# Minibinder design against an Mrr domain protein from Catenulispora

A proline, its side chain closed into a ring on its own backbone, sits in a short loop between helical stretches of the target. That target is a restriction endonuclease type IV Mrr domain-containing protein from Catenulispora, and the sequence used may be a single domain of it.

Target sequence: MSDALMWSPNNGSGSEATVVEVFSKWLAEQGWELTRLPAHGDYPDIDARHPDGRRLVVEAKGFTRDSSTDLDAGYGQLLRRMKGEPATTYALVVAGTVVRFAQRVPSEVRSALGISLYTVDFTGKVALVDGSPL

The starting design was a helical minibinder of 77 residues, with no reliable placement on the target.

Starting sequence: MSEKELNEELEQLKYIVERLFEKYDEETAYRLIEKVLKLFRELMKGEDEEIQKIFEERVKKIIEEALAKKIEKKKKQ

Modelled complex:
């Protein structure tokens, strides 16, 4: 049962947990070391460090019944975590089916905030929408 | 939200507003600032009315001071 058809866009629609799993694997392939996070508490969805000293803080959003509100909340969660820490960058990672709601915030605003935007599609492929490549 | 947490959010907003005025002309900066404020107001949802009023009063001061800093730098050049 390794067939991608078990995860269907019509049935599963890129849950937040799936977005986190896919993006985490992609980060590991890019050389990022993922910080072990507690199951409870005020922690980002992904906290990663690169051997070059950089840190990456990520909020992930999957498809939900009210994706517009959830995407605005995703930005709010990132803003709450921005503490001016050195060498730290921020990303919002979303299921491809909801990326248009993340884009209601103009790319110029994401640039000013230092937030990169990524998607995960139904095949598990990661793509940069805008921002700095990792 | 604690007083410390509110001040931290306002300091982040101040930094962003100052950068937008430095990078863009005033008209463009105001348009982008309005989009940023929408995001910060999302953070304020669920806080009581008095905290939201304090936030809005501080936002006005942040914008006024950032614009004044931009204008003052222009005069010194």
């Amino acid at each position: 049962m390794s067939d991608a058809l078990m995860w269907s866009p019509n049935n599963g629609s890129g849950s937040e947990a799936t977005v986190v799993e896919v993006f985490s694997k992609w980060l590991a392939e890019q050389g990022w070391e993922l910080t072990r996070l507690p199951a409870h508490g005020d922690y980002p969805d992904i906290d990663a460090r690169h051997p070059d000293g950089r840190r990456l803080v990520v909020e992930a959003k999957g498809f939900t019944r009210d994706s517009s509100t959830d995407l605005d909340a995703g930005y709010g969660q990132l803003l709450r975590r921005m503490k001016g820490e050195p060498a730290t960058t921020y990303a919002l990672v979303v299921a491809g089916t909801v990326v248009r709601f993340a884009q209601r915030v103009p790319s110029e605003v994401r640039s000013a905030l230092g937030i990169s935007l990524y998607t995960v599609d139904f095949t598990g492929k990661v793509a940069l929408v805008d921002g700095s490549p990792l | 939200m604690s007083e410390k947490e509110l001040n931290e959010e306002l300091e982040q907003l101040k930094y962003i507003v100052e950068r937008l005025f430095e990078k863009y002309d005033e008209e463009t900066a105001y348009r982008l600032i309005e989009k940023v404020l929408k995001l910060f107001r999302e953070l304020m949802k669920g806080e009581d009315e008095e905290i939201q009023k304090i936030f809005e009063e501080r936002v006005k001061k942040i914008i006024e001071e950032a614009l004044a800093k931009k204008i003052e730098k222009k005069k010194k050049q």

All structures here were modelled, and every effect on binding is a prediction drawn from them rather than a measurement. Each variant was made from, and compared with, the best design up to that point, called the baseline.

## Positions across the binder's three helices

K76A, near the end of binder helix 3, was predicted to leave binding about the same. It removed a long, positively charged side chain, but the binder's position remained uncertain with either residue, so no contact could be assigned to them. The baseline kept its lysine.

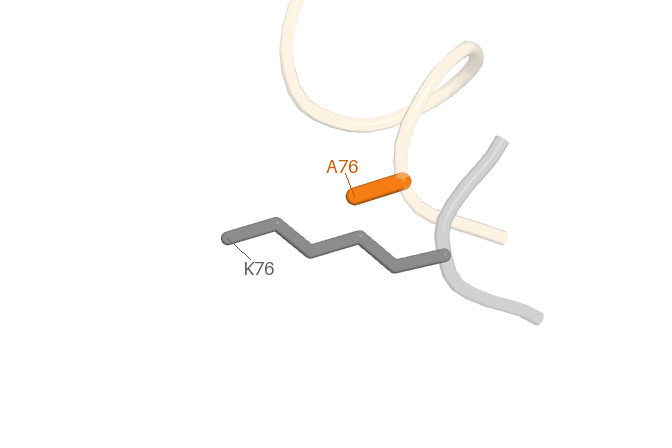
Binder substitution K76A, with no target residue near enough to draw; close-ups show the old side chain in gray, the new one in orange and target residues in blue. Each close-up shows one of several predicted models, with close polar atoms joined by dashes; the description keeps to bonds found in a majority of the models.

With L39M in binder helix 2, computed binding went down. Methionine is hydrophobic like leucine, though unbranched and more flexible. Neither design docked convincingly, so contacts could not explain the drop, and L39 stayed.

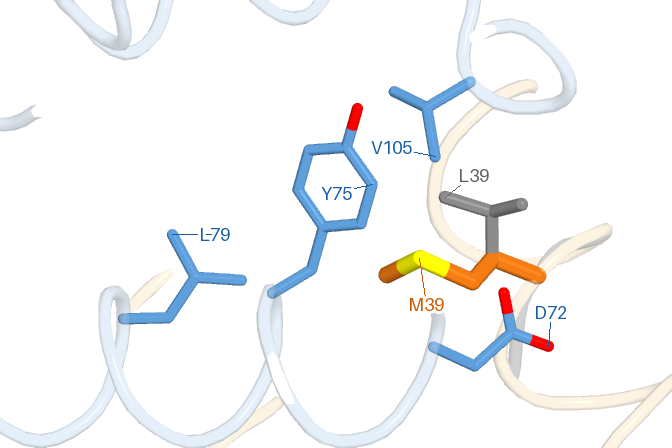
L39M with target D72, Y75, L79 and V105, the old binder superimposed on the new pose.

I54E, in binder helix 3, was predicted to be harmless. Replacing a branched hydrocarbon with a negative charge is a large chemical change, yet the binder still found no well-defined place on the target. The substitution was not kept.

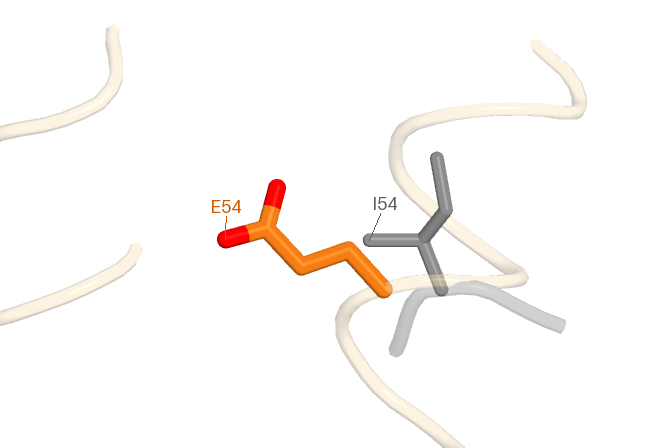
I54E, with no target residue within drawing range.

One variant combined E8Y in binder helix 1 with L43Q in helix 2, and it was predicted to impair binding. It exchanged an acid for an aromatic ring at one position and a hydrophobic side chain for a polar amide at the other. With the docking still unresolved and the substitutions made together, the loss could not be traced to either. Both were dropped.

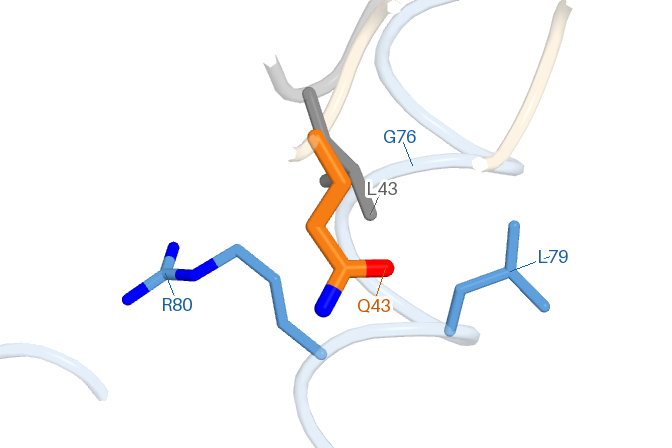
L43Q with target G76, L79 and R80.

## Helix 2 and the target's P106 region

T28K, early in binder helix 2, was predicted to improve binding. The binder now took up a credible position, in which its K28 formed a salt bridge with target E108. Threonine is short and neutral, whereas lysine carries a positive charge on a long arm, and that reach toward an acidic residue may have helped settle the binder. This variant became the baseline.

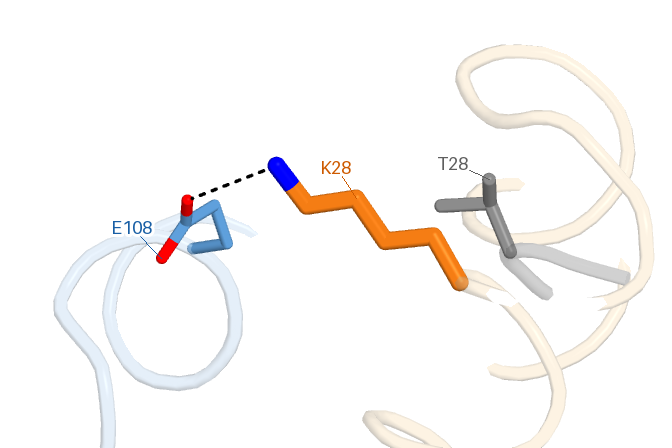
T28K with target E108.

Computed binding fell sharply with L32K, one turn farther along the same helix. Binder L32 had rested against target P106, E108 and V109, and with lysine in its place the model could no longer position the binder reliably. The neighbouring glutamate might have seemed a partner for another positive charge, but proline and valine offer nonpolar surfaces, which probably suited leucine better. The baseline was unchanged.

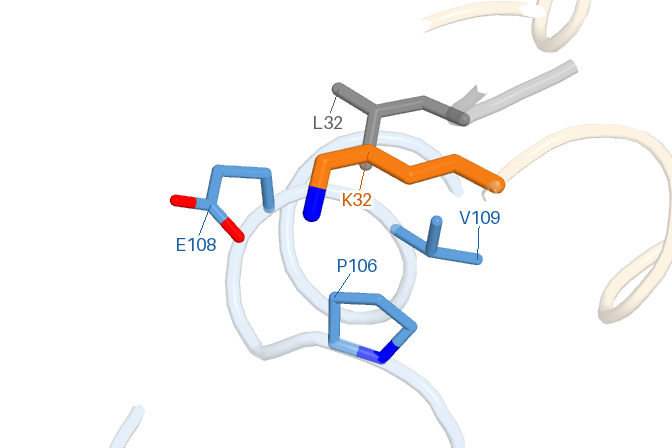
L32K with target P106, E108 and V109.

L32A was predicted to be very harmful as well. Alanine favors helices and adds no charge, yet the defined binding arrangement vanished again, and with it the leucine's contacts to target P106, E108 and V109. Taken together, the lysine and alanine results suggested that this position needed enough nonpolar bulk to fill the space against the target. L32 was retained.

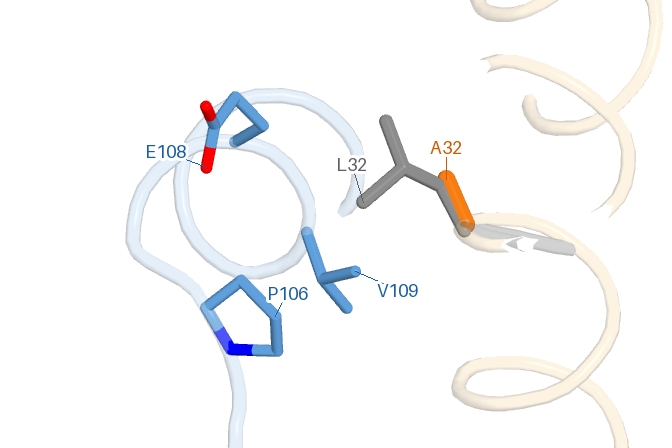
L32A with target P106, E108 and V109, the variant superimposed on the earlier design's pose.

K35W, another turn along binder helix 2, was predicted to improve binding greatly. The lysine had touched only target P106, while the tryptophan spread across R104, V105, P106 and V109. Its broad, rigid indole ring was a plausible match for this largely nonpolar patch.

The binder also moved on the target. In helix 1, its E9 came against target R80 and formed a salt bridge with it, and its Q12 made a hydrogen bond to the backbone of target L79. In exchange, binder K28 lost its salt bridge to E108, binder L32 left P106 and binder V36 left V109. The gain may therefore have come from the new seating as well as from the ring itself. W35 joined K28 in the baseline.

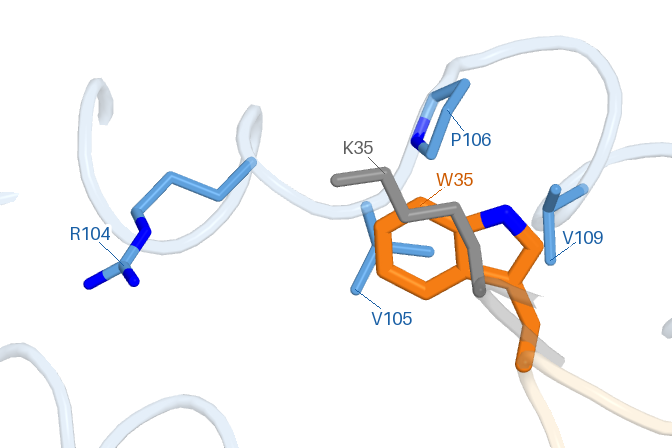
K35W with target R104, V105, P106 and V109.

When the same position was changed again, in W35E, computed binding went down steeply. Of the patch the tryptophan had covered, glutamate reached only target P106. The losses extended further: binder E9 gave up its salt bridge with target R80, binder Q12 its hydrogen bond to the backbone of target M82, and binder L39 its contact with target D72. Charged residues of both signs had now fared far worse than tryptophan here, which pointed to a need for a large nonpolar surface. The baseline kept W35.

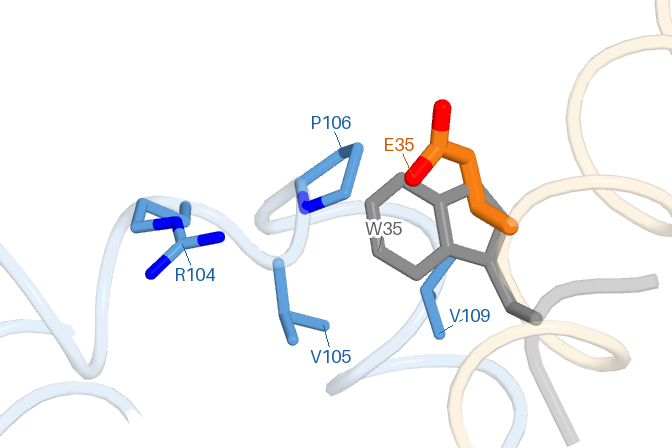
W35E with target R104, V105, P106 and V109.

## The target's K83 loop and D72

Y15R, in binder helix 1, was predicted to make little difference to binding. The tyrosine had lain against target K83, while the arginine kept no consistent contact, and the binder settled into a different position. Binder E8 gained a salt bridge with K83, and target A112 picked up a backbone hydrogen bond from binder R19 and a contact with binder L20. Meanwhile, target R80 lost its contacts with binder E9 and Q12, including the salt bridge. These gains and losses appeared to balance, and Y15 stayed.

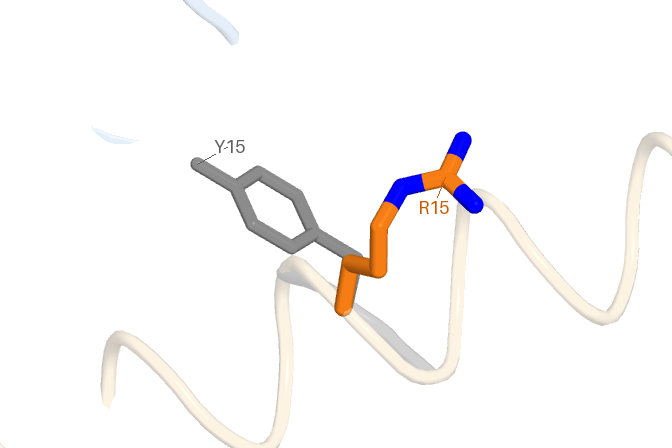
Y15R, the old binder superimposed on the new pose, with no target residue near enough to draw.

The pairing of K38Y in binder helix 2 with V59A in helix 3 was predicted to be helpful. Binder K38 had had no lasting partner on the target, whereas the tyrosine leaned against target D72 and hydrogen bonded to it. Position 59 stayed clear of the interface as either valine or alanine, and binder W35 lost its contact with target R104. The new contact made Y38 the more visible explanation, but neither substitution was tested alone, and an effect of A59 on the binder's own structure remained possible. Both entered the baseline.

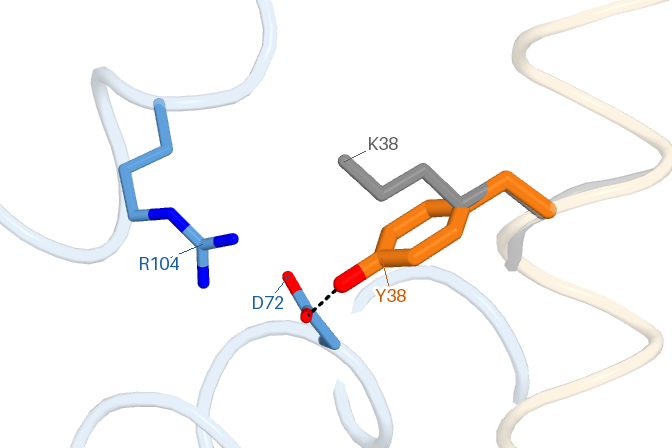
K38Y with target D72 and R104.

Computed binding went up with Q12S in binder helix 1. The glutamine had hydrogen bonded to the backbone of target L79 and M82 while touching R80. Serine kept the R80 contact, bonded to the backbone of R80 and M82, and added a hydrogen bond to K83. Nearby, binder E11 came against K83 and binder E8 made a hydrogen bond to it involving the backbone, although E8 also approached the similarly charged target D42.

A shorter side chain that could still hydrogen bond probably let helix 1 fit more closely against this loop. Backbone groups offer polar partners whatever side chains they carry, and a small hydroxyl can reach them at close quarters. S12 was carried forward.

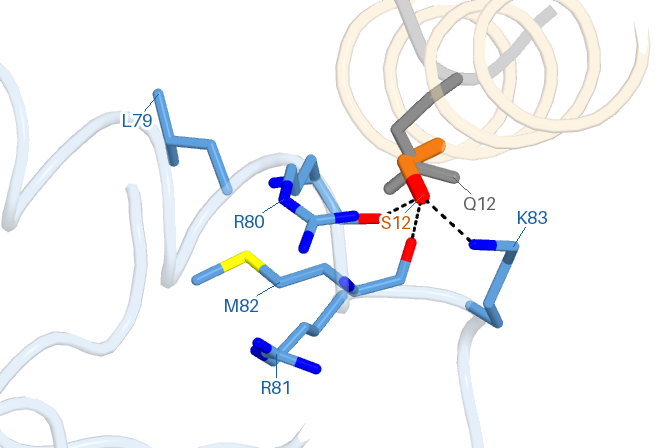
Q12S with target L79, R80, R81, M82 and K83.

## Around target A112, L113, K83 and D72

K23Y, at the far end of binder helix 1, was predicted to have no appreciable effect on binding. Neither lysine nor tyrosine held a persistent contact with the target, so the added ring apparently had nothing to cover. The baseline kept K23.

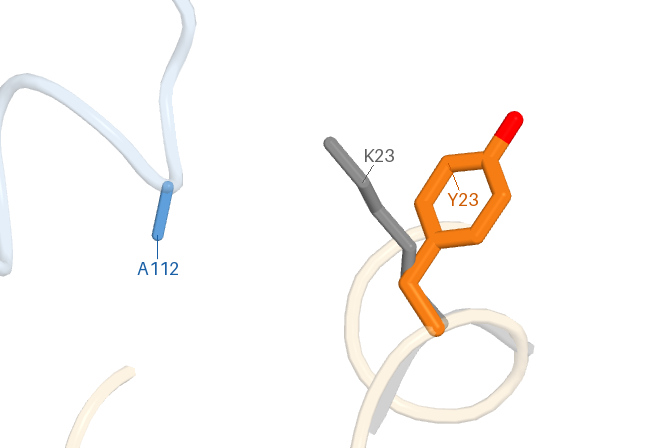
K23Y with target A112.

Y15F was predicted to be harmless. In the baseline of this stage, binder Y15 lay along target M82, K83 and G84, and phenylalanine met the same residues. The tyrosine hydroxyl thus seemed dispensable, but removing it brought no advantage and the substitution was not adopted.

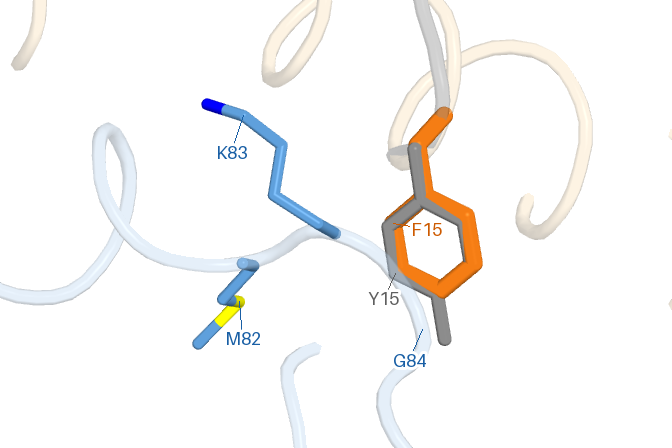
Y15F with target M82, K83 and G84.

V36Y, in binder helix 2, was predicted to impair binding severely. The valine had sat against target L113, while the tyrosine met target L79 instead, and binder F40 lost its own contact with L79. Binder S12 gave up its hydrogen bond to target K83, though it now touched that residue and bonded to the L79 backbone, and binder L43 reached target A73. The likeliest reading was that tyrosine was too large for the valine's space and disturbed its neighbours, at a cost the new contacts did not repay. V36 remained.

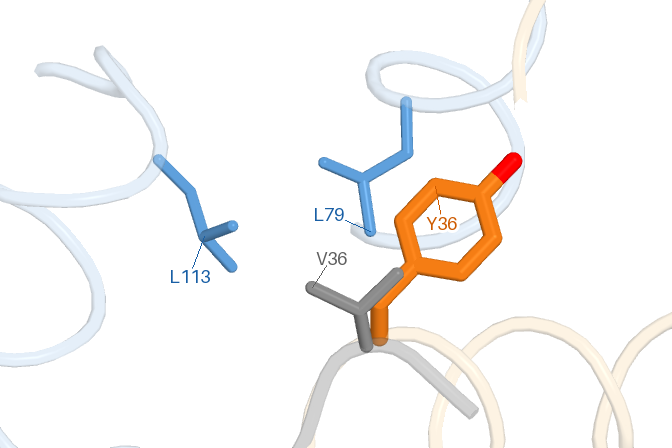
V36Y with target L79 and L113.

With L20Q in binder helix 1, computed binding held roughly level. Leucine and glutamine both only grazed target A112 and L113, which may be why a polar replacement cost so little. Binder E8 no longer sat close to target D42, but relieving that meeting of like charges yielded no evident overall gain. The baseline kept L20.

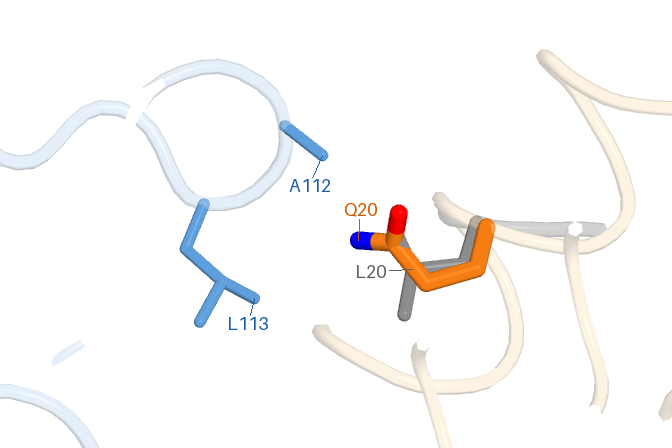
L20Q with target A112 and L113.

Y15T was predicted to leave binding essentially unchanged. The smaller threonine touched target K83 but not M82 or G84, and binder E11 also lost its contact with K83. Arginine, phenylalanine and threonine had now all been tolerated at this position, suggesting that the ring's coverage of the loop contributed little. Y15 stayed in the baseline.

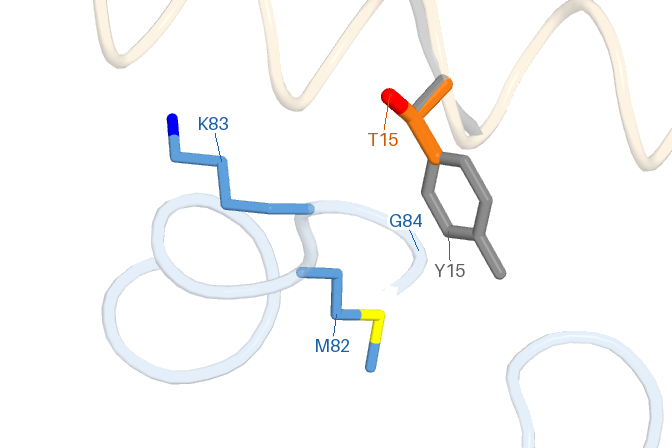
Y15T with target M82, K83 and G84.

E11D in binder helix 1, together with Y38F in helix 2, was predicted to be neutral for binding. The shorter acid still touched target K83. Phenylalanine remained against target D72 but, lacking a hydroxyl, could not hydrogen bond to it. That bond therefore looked inessential, although a compensating effect of D11 could not be excluded. Neither substitution was kept.

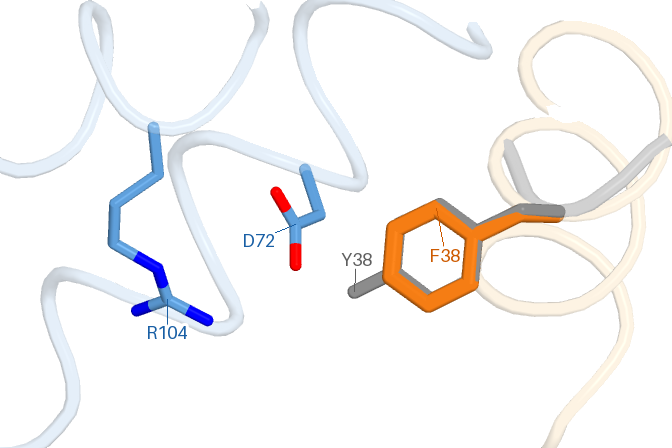
Y38F with target D72 and R104.

## The assembled interface

The best design overall carried Q12S, T28K, K35W, K38Y and V59A. Its computed binding was far better than that of the start, and its interface was modelled with confidence.

Final sequence: MSEKELNEELESLKYIVERLFEKYDEEKAYRLIEWVLYLFRELMKGEDEEIQKIFEERAKKIIEEALAKKIEKKKKQ

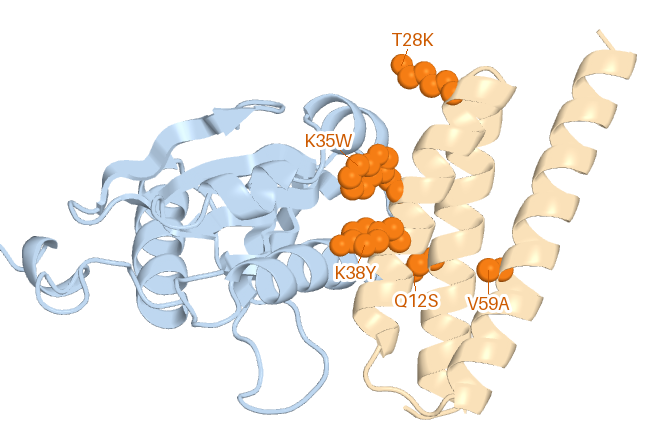
The whole final complex, with the target in pale blue, the binder in pale orange and the side chains that differ from the start as orange spheres.

## What the predictions favor on this target

The predictions favored a nonpolar face on binder helix 2, with each side chain sized to its place. Position 35 did best with a broad aromatic, tryptophan, over target V105, P106 and V109. Position 32 called for a bulky aliphatic residue, leucine, which ended up against target V109 and A112. Position 36 suited a compact valine against target L113. Binder I16, L39, F40 and L43 extended the interface over the target stretch from D72 to M82, although the variants said little about what else those positions would accept.

On helix 1, the models preferred a small hydrogen-bonding residue at position 12, with serine meeting the target's R80 to K83 segment. An aromatic ring at position 38 beside target D72 was compatible with better computed binding, with or without a hydroxyl, but its contribution was never separated from that of V59A. Lysine at 28 helped the early design, though its salt bridge with target E108 did not survive into the final interface. Binder positions 15, 20 and 23 tolerated the replacements tried.

The changes to avoid, by these predictions, were a charged side chain at binder position 32 or 35, shrinking position 32 to alanine, and crowding position 36 with a large ring.